# A minibinder on the helices of septicolysin

The binder covers a helical surface of septicolysin, from Bacillales, where lysines lie among small polar and hydrophobic side chains. It is an 81-residue minibinder that meets this surface mainly through helix 3, helix 4 and the loop between them. All structures and outcomes here come from a predictive model, and real binding may differ.

Target sequence: MKTIPLAEAVKLKSILTKKISELIKEIHLVSNAVVEKGKDPKPSGRKLTEVEAELAQVRKDSRTLDKLIYRANIDYTLTFKDEELAIVEAIELASQLRAEASLCKDLGMAEKETLYHSTGDSVIFYKMAMYDPAEYRHRANELEKEAHRLSNLINAKNYQVQVEFDDSRYF

Starting binder: GMTLIDALKELISALKAGDAAAHDALAKYASFIRGQGDPDAIMLLDNAEKLARNGMFNDKEARSDLADFLEELVSELERAQ

Predicted structure:
Amino acid sequence: MKTIPLAEAVKLKSILTKKISELIKEIHLVSNAVVEKGKDPKPSGRKLTEVEAELAQVRKDSRTLDKLIYRANIDYTLTFKDEELAIVEAIELASQLRAEASLCKDLGMAEKETLYHSTGDSVIFYKMAMYDPAEYRHRANELEKEAHRLSNLINAKNYQVQVEFDDSRYF
Amino acid sequence: GMTLIDALKELISALKAGDAAAHDALAKYASFIRGQGDPDAIMLLDNAEKLARNGMFNDKEARSDLADFLEELVSELERAQ
Repeated sequence: MKTIPLAEAVKLKSILTKKISELIKEIHLVSNAVVEKGKDPKPSGRKLTEVEAELAQVRKDSRTLDKLIYRANIDYTLTFKDEELAIVEAIELASQLRAEASLCKDLGMAEKETLYHSTGDSVIFYKMAMYDPAEYRHRANELEKEAHRLSNLINAKNYQVQVEFDDSRYF
Repeated sequence: GMTLIDALKELISALKAGDAAAHDALAKYASFIRGQGDPDAIMLLDNAEKLARNGMFNDKEARSDLADFLEELVSELERAQ
């Protein structure tokens, strides 16, 4: 049985999604002909039934790839900071690290103390950071590095994992 | 104001630039692109989000292929103007 890397399955899925869109457009293109009264229609491209058959095949392959990708993302693991993570967990962790880095970066842009509400009243208010902004800028940088390292591990794992799929129809 | 074509070009540029830029542009422009209602743009945005969710934005070939699809769409949209 032919196998391909999980990474190639994911890339192929994107290609098939686009192919489905193109085949649907082709159906609309070939489904009708403008013909002079009393004359036989000329085909404007491939037979409609041929396009429909290809669309059905591509749709079948697309949902098969979905199943294979989901299963692989659950069943296979990688090690990150001495923890074993399923691929799906690692992908989510990478997203969470990037989100936390962004939050820390935003917090790191604050000044320790800024004027908050000065409308000419006798009471002056300040917006004060309840943390060290410089420490948060450092944390943001470290989180970005960590997310990048995890993303590299995921990408490497995506090429190591094999899924059973014959891609010869598309290459 | 920013147009659908402008947002798609920003996404293309970010995909060519790298992993971090691609994630940032996707987060920044996804809601706007969907809101414009172009079915082809939404399909390619869905592909972009799928690549991101499967950890494929670190794969230069994957980003380049998506950027090529988006460039094709931009060309089609520009011809329709």

Each candidate is made from the running best and compared with it. Target residues are labelled as such, and all others belong to the binder.

## Helices 2 and 3 and the loop

Problem: What does N47E do in helix 3?

Solution: The candidate ranks lower. N47 packs on target S14 and T17 and hydrogen-bonds to the backbone of S14. Glutamate bonds to both residues but gives up the backbone bond and the packing on S14, suggesting that a longer, charged side chain fits less well.

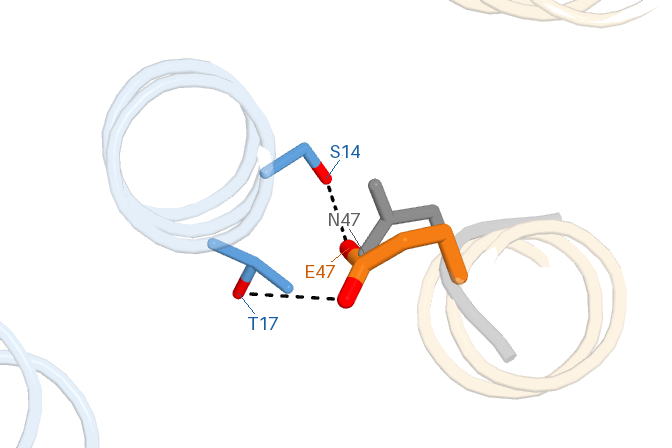
N47E beside target S14 and T17, with the old side chain gray, the new one orange and target residues blue. The close-ups each come from a single predicted structure, whose polar contacts are dashed; only those that persist from model to model count as bonds in the text.

Problem: How does D19Y fare in helix 2?

Solution: Predicted affinity is lower. D19 only grazes target S151, whereas tyrosine packs on target H148. The new contact does not explain the decline, though the ring may be too bulky here.

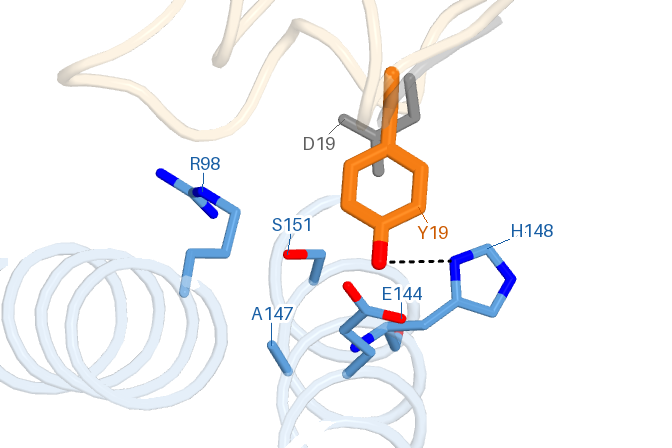
D19Y with target R98, H148 and S151.

Problem: What follows from D40Q/G55Q/M56W?

Solution: The candidate ranks far lower, and the model cannot place it reliably. In the running best, D40 forms a salt bridge with target K25, G55 lies close to the target, and M56 packs on target A7, V10, K11 and N158. Lost charge or a crowded loop could be responsible, but the effects cannot be separated.

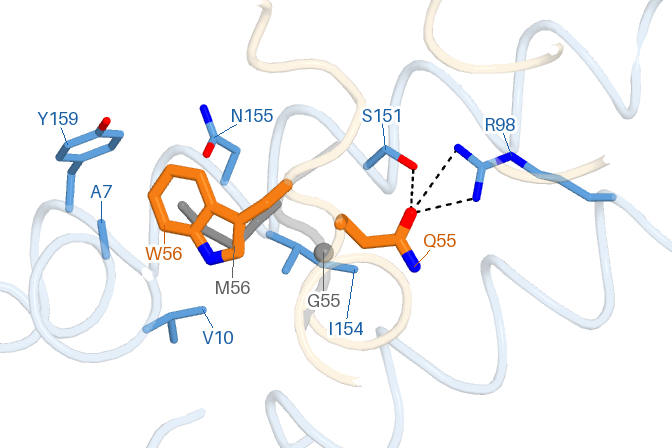
M56W and G55Q near target A7, V10, I154 and N155.

Problem: What about D19N/N47D/D59Y?

Solution: Predicted affinity is much lower, with no dependable pose. Tyrosine cannot reproduce the salt bridge from D59 to target K11, and aspartate lacks the amide with which N47 can donate a bond to the target backbone. No single substitution can be blamed.

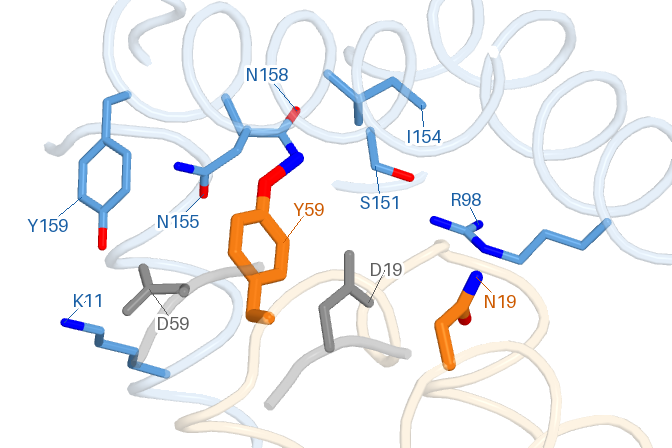
D59Y and D19N near target K11, S151 and Y159.

## Helices 3 and 4

Problem: How does A62L affect helix 4?

Solution: It is predicted to destabilize the complex. Leucine packs on target K11, which alanine hardly reaches, but the D59 salt bridge to that lysine disappears, as does the N54 bond to target N73. The extra bulk may disturb its neighbors.

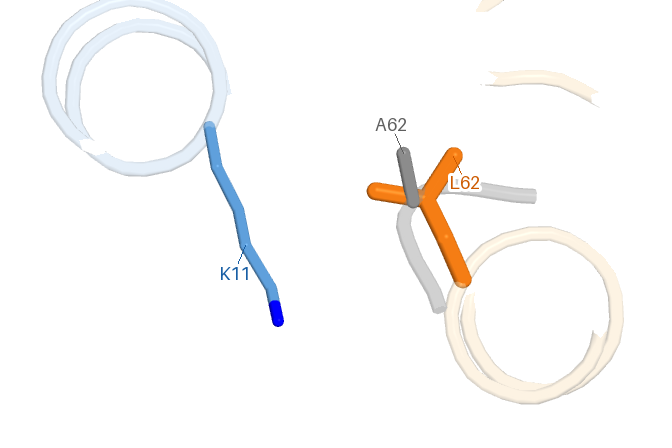
A62L beside target K11.

Problem: What is the effect of N54T?

Solution: This candidate ranks lower. Threonine keeps the packing on target V10 and the backbone bond to target N158, but loses the hydrogen bond to target N73. It is probably too short to stand in for the amide.

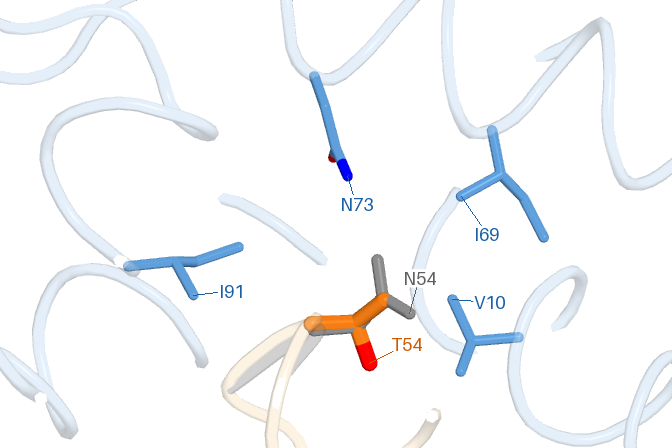
N54T with target V10, I69, N73 and I91.

Problem: Where does D40E/N47S/E61T rank?

Solution: About level with the running best, which is kept. E40 adds a salt bridge to target K18 while retaining target K25. S47 loses the bond to target S14, and T61 loses both a salt bridge to target K11 and a likely repulsion from target E8. Gains and losses may cancel.

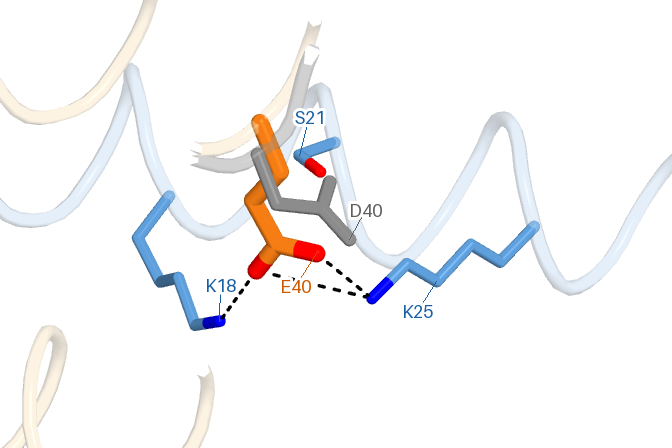
D40E with target K18, S21 and K25.

Problem: What happens with M43H in helix 3?

Solution: Predicted affinity is far lower. Methionine packs on target T17 and K18, while histidine merely brushes target T17 and S21. A flexible, nonpolar chain seems to cover this patch better than a rigid, polar ring.

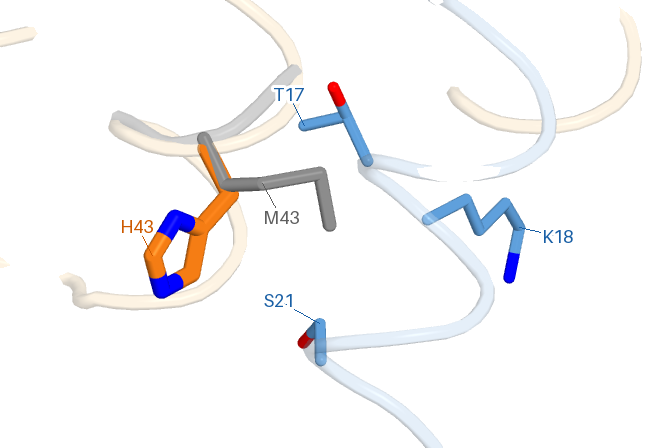
M43H with target T17, K18 and S21.

Problem: What happens with F69W in helix 4?

Solution: The candidate ranks higher and becomes the running best. Phenylalanine packs on target K18 alone, while tryptophan also reaches target S14 and I15, and L51 now packs on target S14 too. The broader ring likely fills space that was left open.

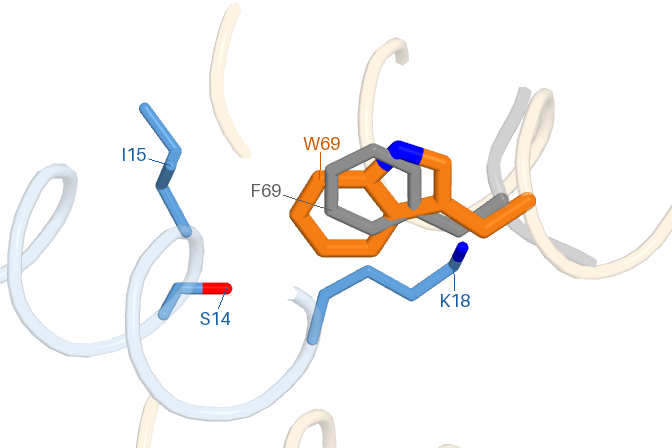
F69W with target S14, I15 and K18.

## Helix 2 and the face around target K11 and K13

Problem: How does D19N fare by itself?

Solution: Predicted affinity is essentially unchanged, and D19 stays. In the running best, aspartate hydrogen-bonds to target S151, which asparagine only skims. That bond appears to contribute little.

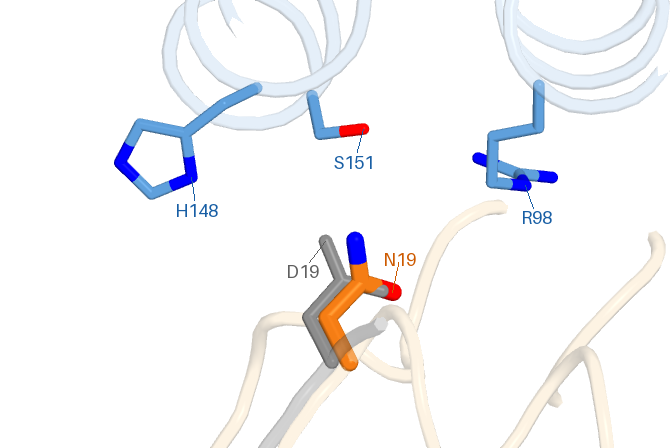
D19N with target R98, H148 and S151.

Problem: What does K50E do in helix 3?

Solution: It is predicted to stabilize the complex and is carried forward. Lysine sits near the like charge of target K13, whereas glutamate packs on it and forms a salt bridge. This attraction apparently outweighs the nearby negative charge of target D66.

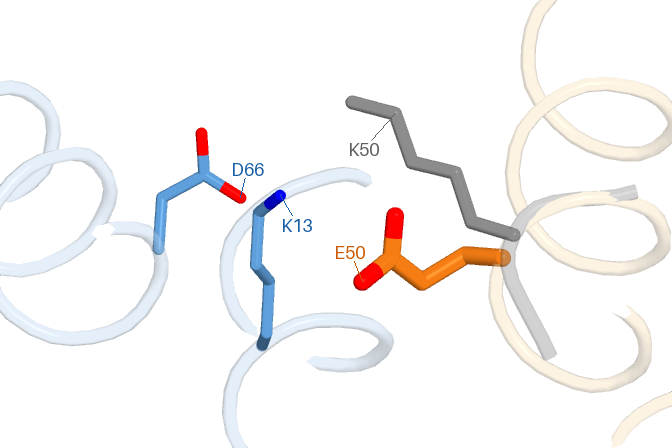
K50E with target K13 and D66.

Problem: Where does A62I rank?

Solution: Lower than the running best. Like alanine, isoleucine scarcely contacts target K11, and elsewhere the D40 salt bridge to target K25 and the H23 bond to target R98 are lost. As with leucine, added bulk may shift the binder.

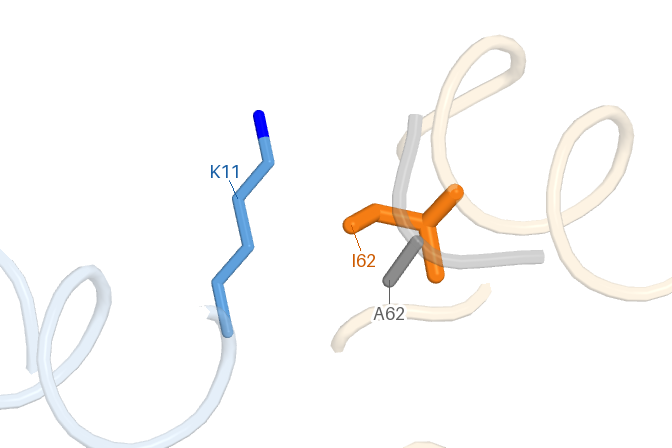
A62I beside target K11.

Problem: How does the loop respond to M56I?

Solution: Predicted affinity is lower. Isoleucine still packs on target A7 and V10 but no longer on target K11. Methionine's longer, unbranched chain probably spans this patch better.

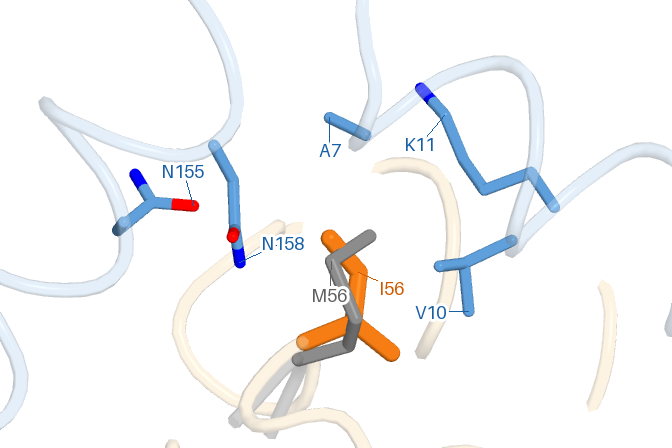
M56I with target A7, V10 and K11.

Problem: What comes of E61Q in helix 4?

Solution: The ranking hardly moves, and E61 stays. Glutamate pairs with target K11 but lies near the like charge of target E8, while glutamine makes no lasting contact. Removing attraction and repulsion together may balance out.

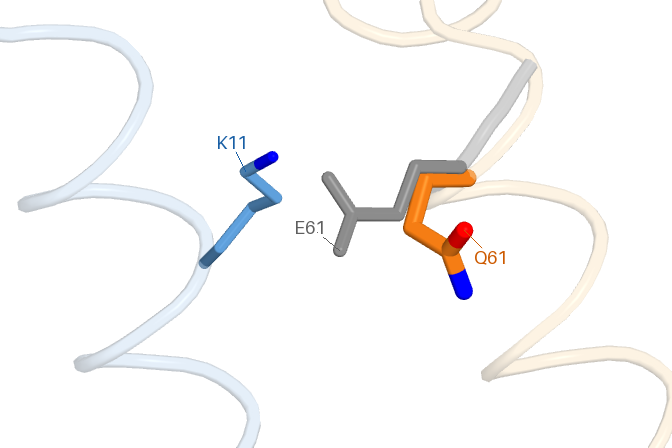
E61Q beside target K11.

## The loop and its flanking helices

Problem: What follows from P39E/N58E/D65N?

Solution: The candidate ranks higher, and all three substitutions join the running best. In the loop, E58 trades a hydrogen bond to target N152 for one to target H148, keeps the packing on target S151 and adds target N155. N65 just grazes target I15, and position 39 remains without stable contacts. E58 changes the most visibly, but none was tested alone.

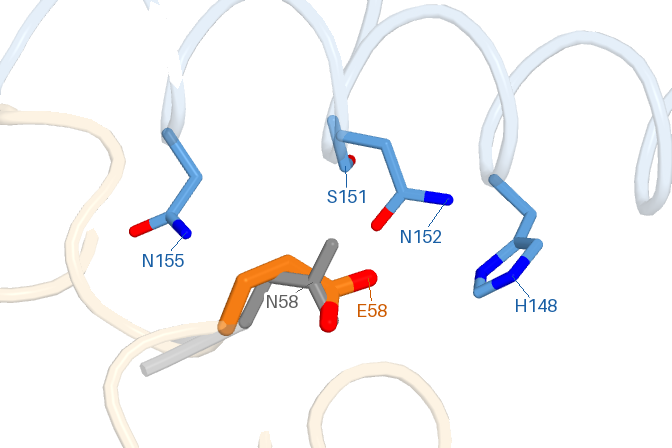
N58E with target H148, S151, N152 and N155.

Problem: What is the effect of E50A?

Solution: It is predicted to destabilize the complex severely, leaving no trustworthy pose. Alanine cannot form glutamate's salt bridge with target K13. Since even lysine allowed a pose here, side-chain length may matter as well as charge.

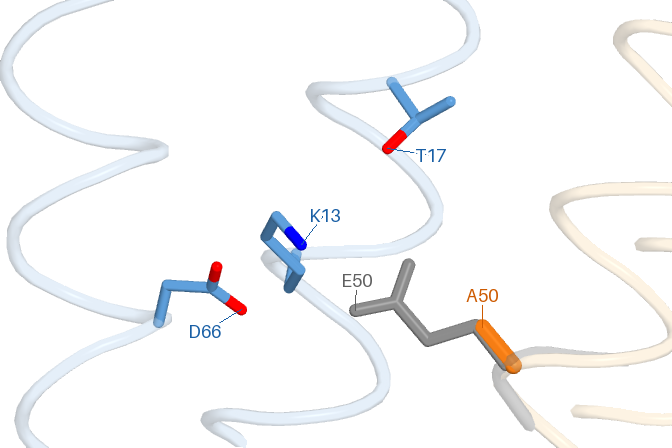
E50A laid onto the earlier design's pose, with target K13, T17 and D66.

Problem: How does E61Y fare?

Solution: It ranks far lower, and its placement is uncertain. Glutamate packs on and pairs with target K11. Glutamine dropped the charge at little cost, so the large ring is the likelier problem.

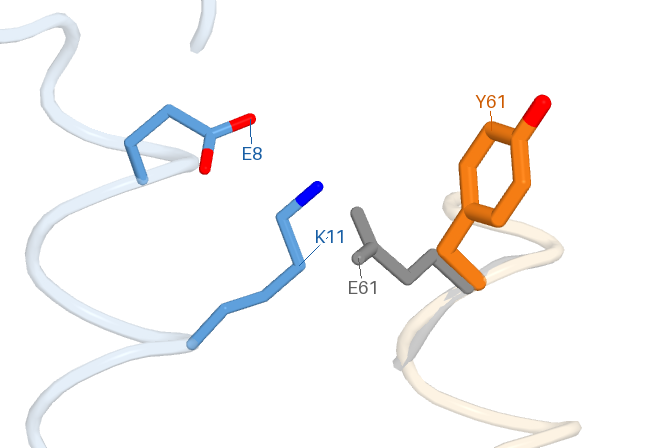
E61Y laid onto the earlier design's pose, with target E8 and K11.

Problem: What does D40E do by itself?

Solution: Predicted affinity stays about the same, so D40 remains. Glutamate keeps the salt bridge to target K25, adds one to target K18 and bonds to target S21. However, E72 loses its own bridge to target K18, which may offset the gain.

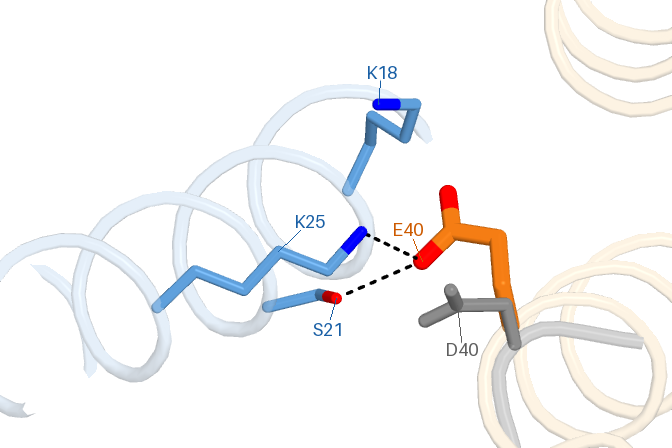
D40E with target K18, S21 and K25.

## What this target wants

The overall best design carries P39E/K50E/N58E/D65N/F69W. It ranks far higher than the start, and its interface is predicted with confidence.

Final binder: GMTLIDALKELISALKAGDAAAHDALAKYASFIRGQGDEDAIMLLDNAEELARNGMFEDKEARSNLADWLEELVSELERAQ

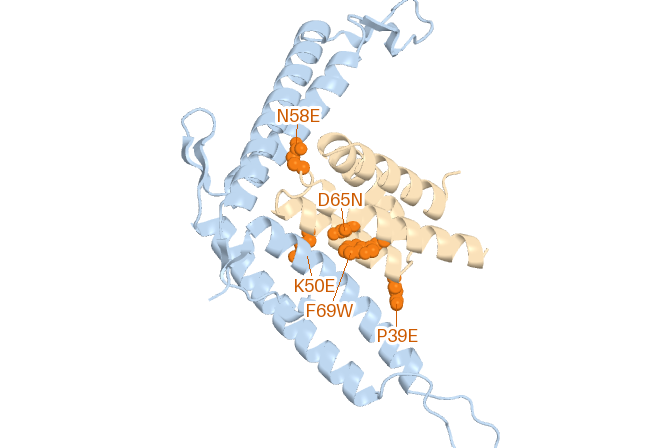
The whole final complex, with the target pale blue, the binder pale orange and side chains that differ from the start as orange spheres.

The predictions favor acidic partners for the target's lysines, most clearly E50 opposite target K13. Either aspartate or glutamate serves at position 40 near target K25, while D59 and E72 pair with target K11 and K18.

For packing, they favor tryptophan at 69 over target S14, I15 and K18, and flexible methionines at 43, on target T17 and K18, and at 56, on target A7, V10 and K11. Asparagine is preferred at 47 and 54, bonding to target S14 and N73. E58 reaches target H148, though its benefit is seen only together with E39 and N65.

The predictions argue against lysine or alanine at 50, histidine at 43, and bulky side chains at 19, 61 and 62. Positions 19 and 61 tolerate a neutral amide, and 62 does best as alanine.